Interviewer: The target is an ArsR family transcriptional regulator: MPACCPPAEPMPPVPREEGEQGEQLARLAKALAHPARVAIIRLLVRHEGCIVGEIVDELPLAQSTISQHLKQLKDAGLVRGEVDGPRICYCVEPGAVALFKALVAAL

The starting minibinder is: GKSAEELRREFEEAARRFRRMVARGEVSEEAKRLFMRSYNLLLELREKDEESYKEAWPTWQSIMAKAPHRAAYEFLKLLQ

A model of the two together, with the target as the first chain:
């Protein structure tokens, strides 16, 4: 399926200060601290974006529950929601995912 | 300067090589050069032609979202 979100910054700003790095790590880790949100991230990475109906088809969760998880991921900057006609397309923020991985590796 | 089409071809070539190295978990000096080349070409595409940037974006998104932890660490350090 073609990407349905417009491009963003290739990478988010990478903080140089250890304290800010710690705050970013904690915020991103909190957003991922639910198996459903991990599963959603995996789907979005694999499919290069999805509409909510596609996520509902893959996960044993109600649409309203998936929407709540998507909001939490979006608020943390791991996911974007973009209007695509009558629907909203959700995409992973690849820079945020890479940043999380880098911050974990730096522990 | 280079046309958007030339920049796009150069980006896709660098990114294709970079993707293969990332898939192996490789963090060599060559992998680092390909990261920086791909990144800079993507930024140049954005400045040159929004449509070409939009077309290149899925390749970048796929690579960076799937990068292994150690690779992501080494590549992001290059941007600090």
């Amino acid at each position: 399926m073609p990407a349905c979100c417009p491009p963003a910054e290739p990478m988010p700003p990478v903080p140089r200060e250890e304290g800010e790095q710690g705050e970013q790590l904690a915020r991103l880790a909190k957003a991922l601290a639910h198996p459903a949100r991990v599963a959603i991230i995996r789907l979005l990475v694999r499919h290069e974006g999805c509409i909510v109906g596609e996520i509902v088809d893959e996960l044993p969760l109600a649409q309203s529950t998936i929407s709540q998880h998507l909001k939490q991921l979006k608020d943390a900057g791991l996911v974007r929601g973009e209007v695509d006609g009558p629907r909203i397309c959700y995409c992973v923020e690849p820079g945020a995912v890479a940043l999380f991985k880098a911050l974990v590796a730096a522990l | 300067g280079k046309s958007a089409e030339e920049l796009r071809r150069e980006f896709e070539e660098a990114a294709r090589r970079f993707r293969r190295m990332v898939a192996r978990g490789e963090v060599s000096e060559e992998a680092k050069r390909l990261f920086m080349r791909s990144y800079n070409l993507l930024l140049e595409l954005r400045e040159k032609d929004e449509e070409s940037y939009k077309e290149a974006w899925p390749t970048w998104q796929s690579i960076m979202a799937k990068a292994p932890h150690r690779a992501a660490y080494e590549f992001l350090k290059l941007l600090q």

Designer: All structures and binding effects here are computed, and none has been tested experimentally.

Interviewer: Binder P58, in helix 3, rests against target A3. Does the P58H variant gain or lose affinity?

Designer: It loses a great deal of predicted affinity. No reliable bound arrangement emerges, so the cause is unclear.

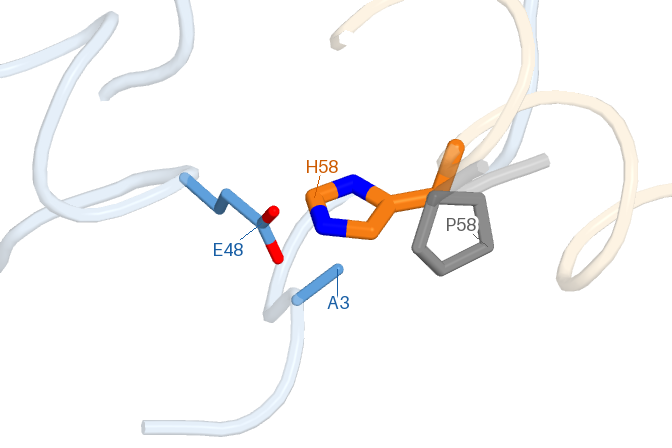
P58H overlaid on the baseline pose near target A3 and E48, with the old side chain gray, the new one orange and target residues blue. Here and below, any dashes link polar atoms that lie close in one sampled model; the text goes by what most predictions agree on, which may be fewer bonds.

Interviewer: Binder Q61 contacts target P94. Before I order Q61F, does it hurt binding?

Designer: Yes, predicted binding suffers badly. The complex becomes uncertain, perhaps because a rigid ring cannot fit where flexible, polar glutamine does.

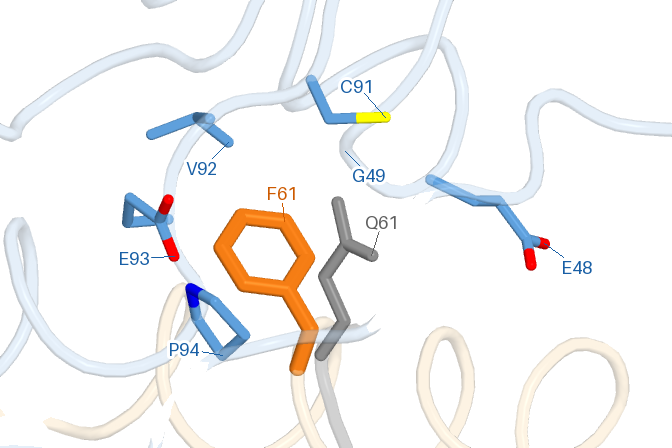
Q61F with target E48, G49 and C91 through P94.

Interviewer: In helix 2, binder R46 forms a salt bridge with target E9. Is binding worse or better with R46Q?

Designer: Far worse in the prediction, with no settled placement. Neutral glutamine cannot preserve the charge pairing, which may help anchor this design.

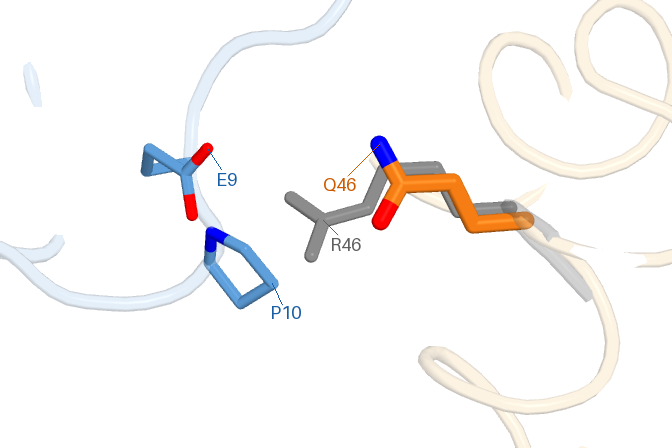
R46Q overlaid on the baseline pose beside target E9 and P10.

Interviewer: Binder Y73, in helix 4, lies against target A102, A105 and A106. Is Y73L worse than the baseline?

Designer: Yes, it is predicted to be much worse, and its docking is unresolved. Those small alanines may need a broad ring to cover them.

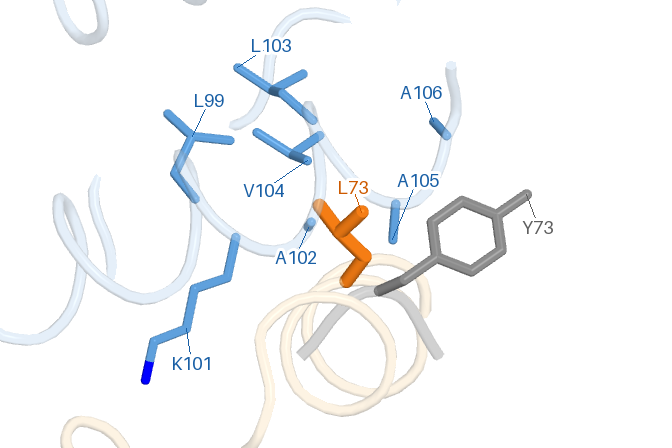
Y73L overlaid on the baseline pose near target A102, A105 and A106.

Interviewer: Binder S62 just grazes target E48. Rate S62E: helps, hurts or neutral?

Designer: It hurts modelled binding severely. No dependable complex forms, possibly because the two glutamates repel.

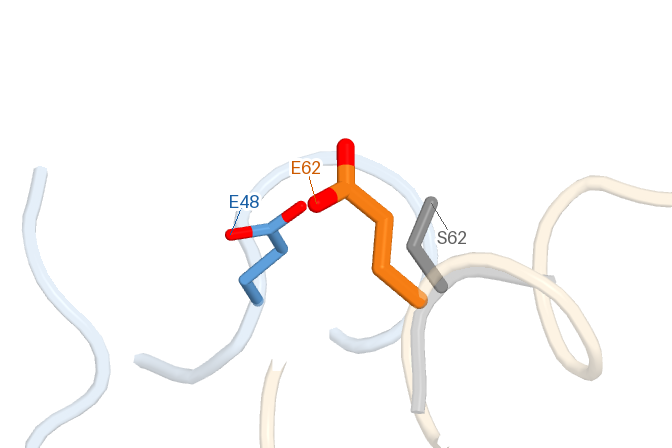
S62E overlaid on the baseline pose beside target E48.

Interviewer: Binder H69, in helix 4, leans on target K101. Does H69L leave binding unchanged?

Designer: No, predicted binding drops sharply. The binder has no clear placement, and I suspect branched leucine fits poorly here.

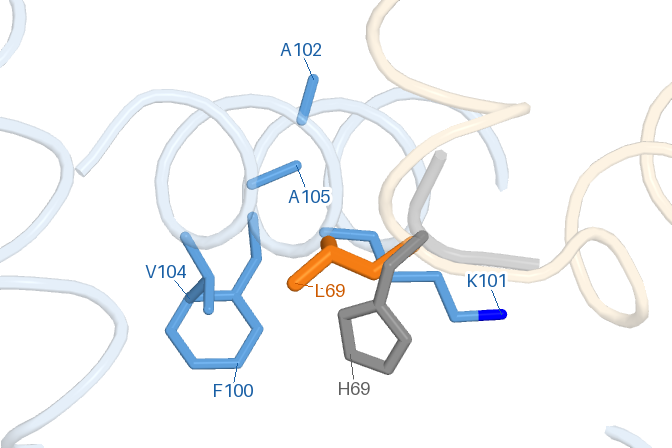
H69L overlaid on the baseline pose near target K101, V104 and A105.

Interviewer: Binder K54, in helix 3, touches target P7. Does K54L gain or lose affinity?

Designer: It loses heavily in the prediction. Leucine could in principle pack against proline, and there is no trustworthy complex to explain the loss.

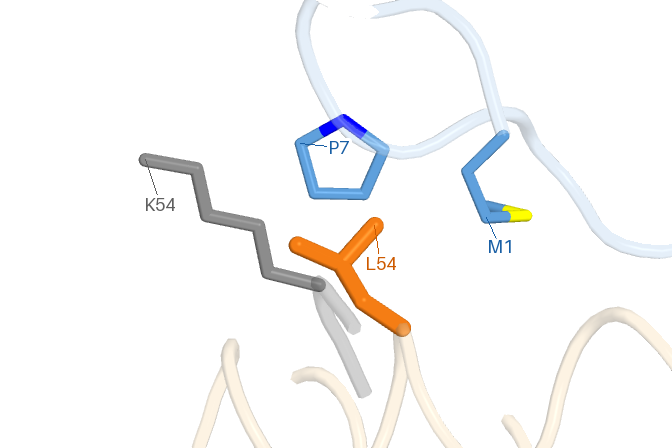
K54L with target M1 and P7.

Interviewer: Back to binder S62 and its faint contact with target E48. Before I order S62K, does it hurt?

Designer: Yes, predicted binding suffers, though less than with glutamate. The pose is again uncertain, so an opposite charge alone seems insufficient.

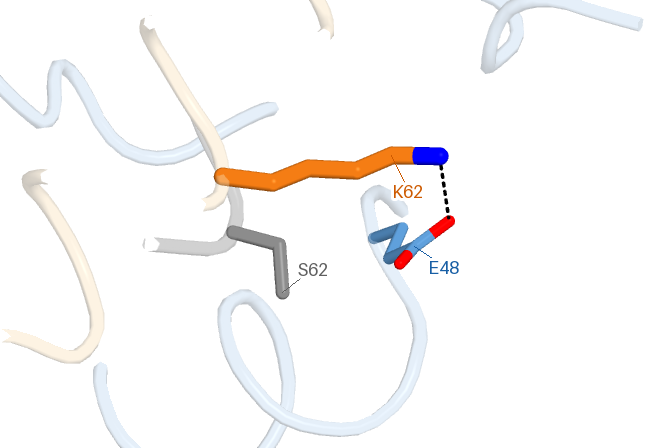
S62K beside target E48.

Interviewer: H69A trims the binder histidine lying against target K101. Is binding worse or better?

Designer: Better, by prediction, so H69A enters the baseline. Alanine still touches K101. Binder M64, L76 and L79 gain contacts with target M11, V14 and P13 respectively, while binder P58, Y73 and L76 lose those with target A3, A105 and A102. A small side chain may let helix 4 settle differently.

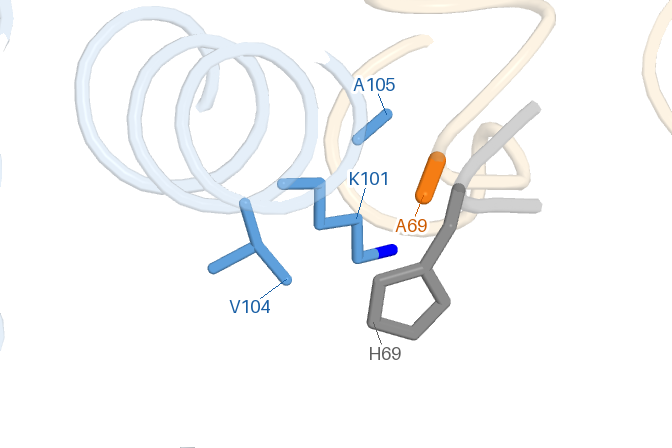
H69A with target K101, V104 and A105.

Interviewer: Binder W57, in helix 3, now contacts target P7, P10 and P94. Is W57N worse than the baseline?

Designer: Yes, predicted binding is worse. Binder N57 hydrogen-bonds to the target backbone at A8, and binder Q61 does so at E9 and P10. However, the ring's packing disappears, and binder Y39, L43 and K66 lose contacts with target M11, P10 and V45. The new bonds apparently cannot repay that loss.

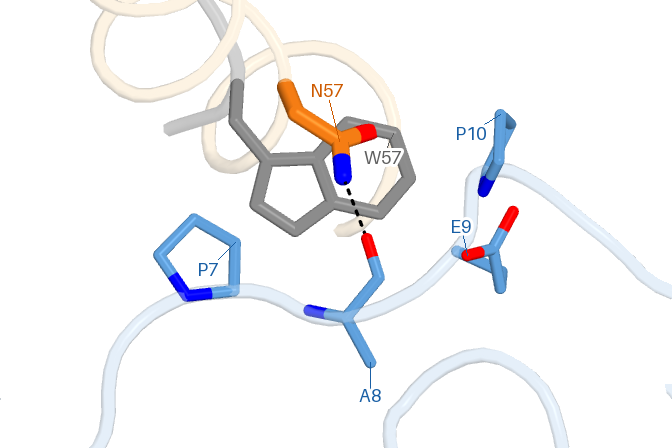
W57N near target P7 through P10, with the old binder overlaid on the new pose.

Interviewer: Binder W60 lies against target P10 and M11 and hydrogen-bonds to the P10 backbone. Does W60Y help, hurt or do neither?

Designer: It hurts greatly in the model, leaving no convincing complex. Tyrosine probably cannot reproduce both tryptophan's broad face and its hydrogen-bond geometry.

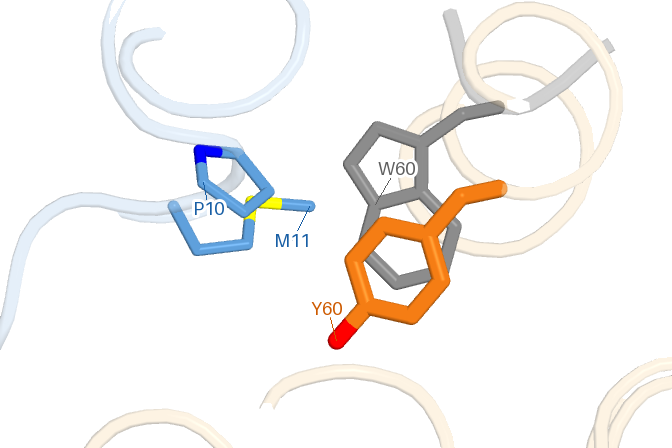
W60Y with target P10 and M11.

Interviewer: The backbone of binder A67, in a loop, hydrogen-bonds to target K101. Does A67E leave binding unchanged?

Designer: No, computed binding falls steeply, and the pose is unreliable. Glutamate near lysine sounds attractive, but the existing bond uses the backbone, which a larger, charged side chain might disturb.

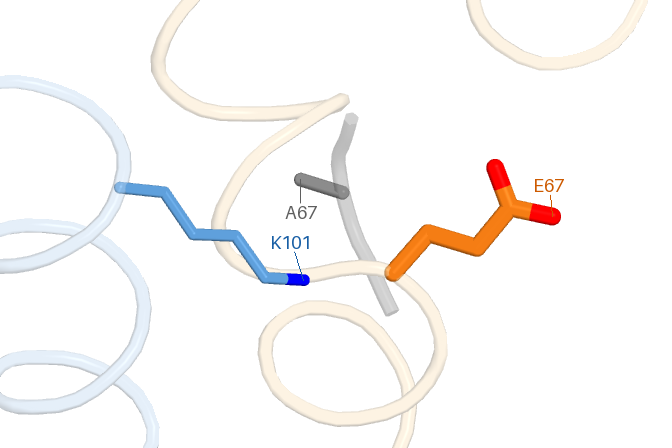
A67E overlaid on the baseline pose beside target K101.

Interviewer: Binder S62 has no consistent target contact in this baseline. Does S62M gain or lose affinity?

Designer: It gains substantially in predicted affinity and is carried forward. The pose shifts, with methionine against target V45, E48, G49 and P94. Binder Q61 bonds to target E9's backbone and touches target M11, and binder A65 reaches target V97. Meanwhile, binder Y39 and L43 give up contacts around target P10. A flexible, nonpolar chain seems to suit this patch, though the charged substitutions came before H69A, which limits the comparison.

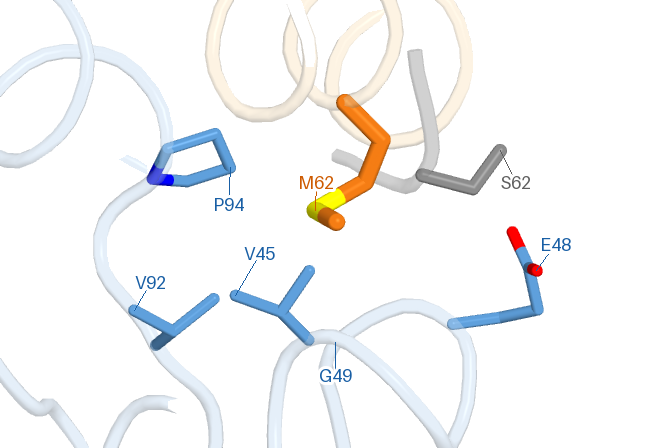
S62M with target V45, E48, G49, V92 and P94.

Interviewer: Binder W57 now sits against target P10 and M11. Before I order W57M, does it hurt?

Designer: No, it is predicted to be essentially neutral, and the baseline stays. Methionine makes no lasting contact, while binder K54 picks up target P7. The ring appears dispensable in this pose.

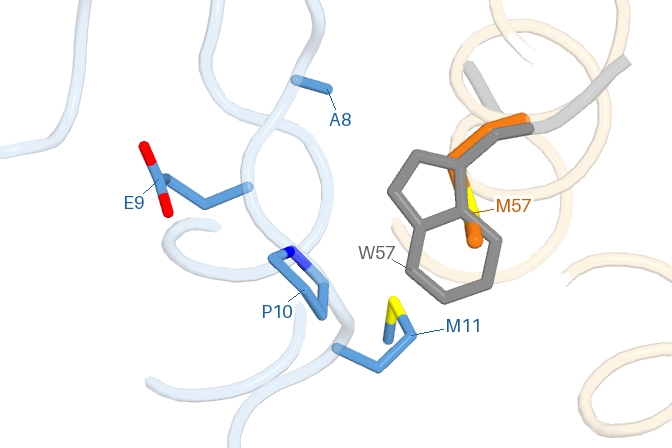
W57M with target A8 through M11.

Interviewer: Binder M64, in helix 3, touches target M11. Is binding worse or better with M64S?

Designer: Much worse, according to the model, with no well-defined docking. Serine is probably too short and polar to replace the packing between methionines.

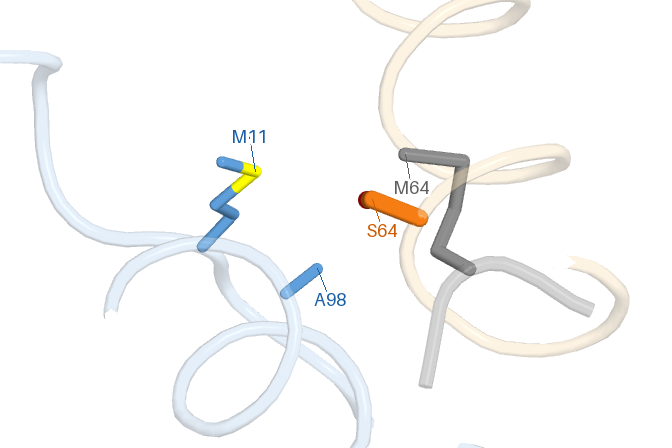
M64S with target M11 and A98.

Interviewer: Binder A65 nestles against target P94 and V97, its backbone bonded to target K101. Is A65K worse than the baseline?

Designer: Yes, far worse in predicted binding. The binder shifts, and lysine only brushes target V45 and K101. Binder P58 and W60 lose target M1 and M11, and binder Q61 loses its bond to target E9. There is likely no room for a long, charged chain.

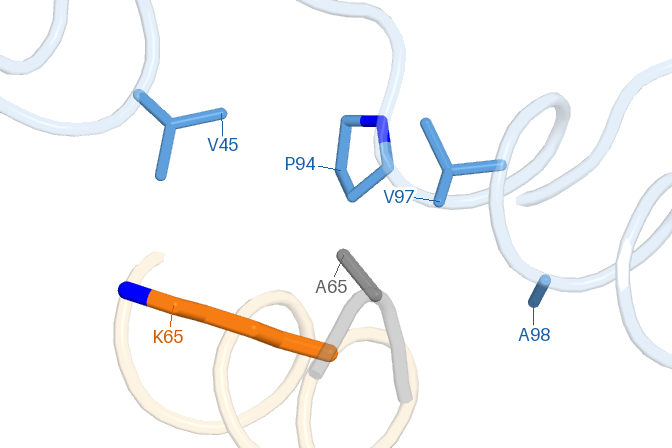
A65K with target V45, P94, V97 and A98.

Interviewer: Binder A69 contacts target K101. Rate A69L: helps, hurts or neutral?

Designer: It hurts predicted binding badly. Leucine keeps K101 and adds target V104, while binder Y73 regains target A105, so the contacts don't explain the loss. Still, alanine outperforms both histidine and leucine, suggesting that small size matters.

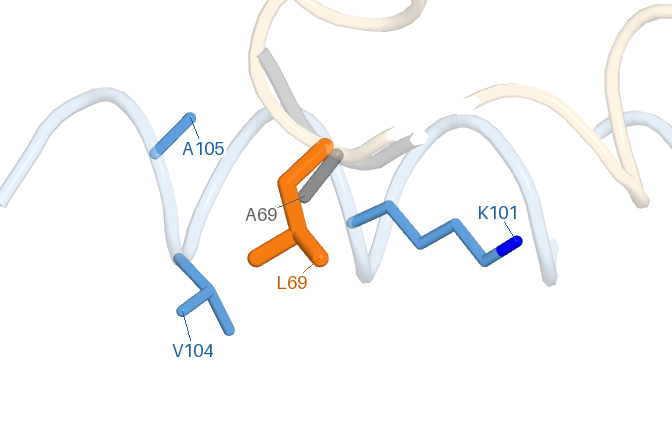
A69L with target K101, V104 and A105.

Interviewer: Binder W57 still rests on target P10 and M11. Does W57N leave this baseline's binding unchanged?

Designer: No, predicted binding goes up, and the substitution is kept. Binder N57 hydrogen-bonds to the target backbone at E9, and binder Q61 adds a bond at G95. Binder K54 and P58 gain target P7 and A8, although binder M62 loses target E48 and G49. The same substitution is unfavorable without S62M, so the shifted pose may make the ring cheaper to trade for a hydrogen bond.

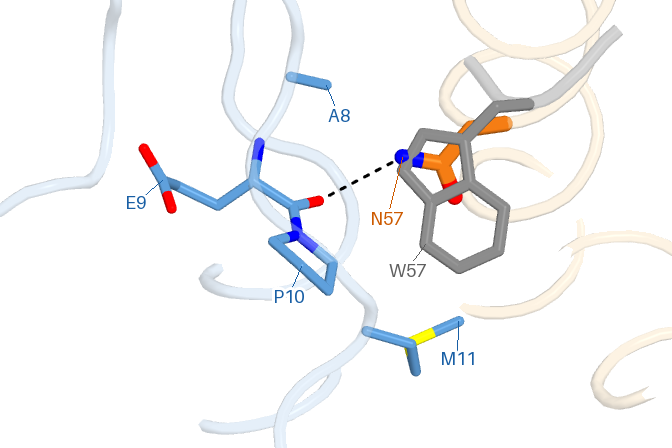
W57N with target A8 through M11.

Interviewer: Which design is best overall?

Designer: The one combining W57N, S62M and H69A, with a confidently modelled interface and far better predicted binding than the start: GKSAEELRREFEEAARRFRRMVARGEVSEEAKRLFMRSYNLLLELREKDEESYKEANPTWQMIMAKAPARAAYEFLKLLQ

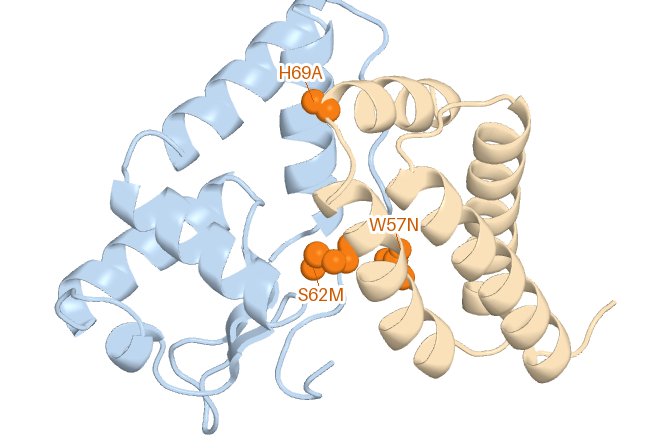
The whole final complex, with the target pale blue, the binder pale orange and side chains that differ from the start as orange spheres.

Interviewer: What does this target want from a binder?

Designer: The predictions favor an interface carried by binder helices 3 and 4. Large nonpolar side chains at W60, M64, L76 and L79 gather around target M11. Flexible binder M62 meets target P94, and aromatic binder Y73 covers target V14, A102 and A106.

They also favor amides that bond to the target backbone: binder Q61, Q80 and, once M62 is present, N57. Near target K101, they prefer small alanines at binder 65, 67 and 69, with the first two bonding through their backbones.

They argue against bulk at those alanines, charge at binder 62, and smaller side chains at 60, 64 or 73. They also support keeping binder K54, P58 and R46, though these are varied only in the starting design and R46 lies outside the final interface.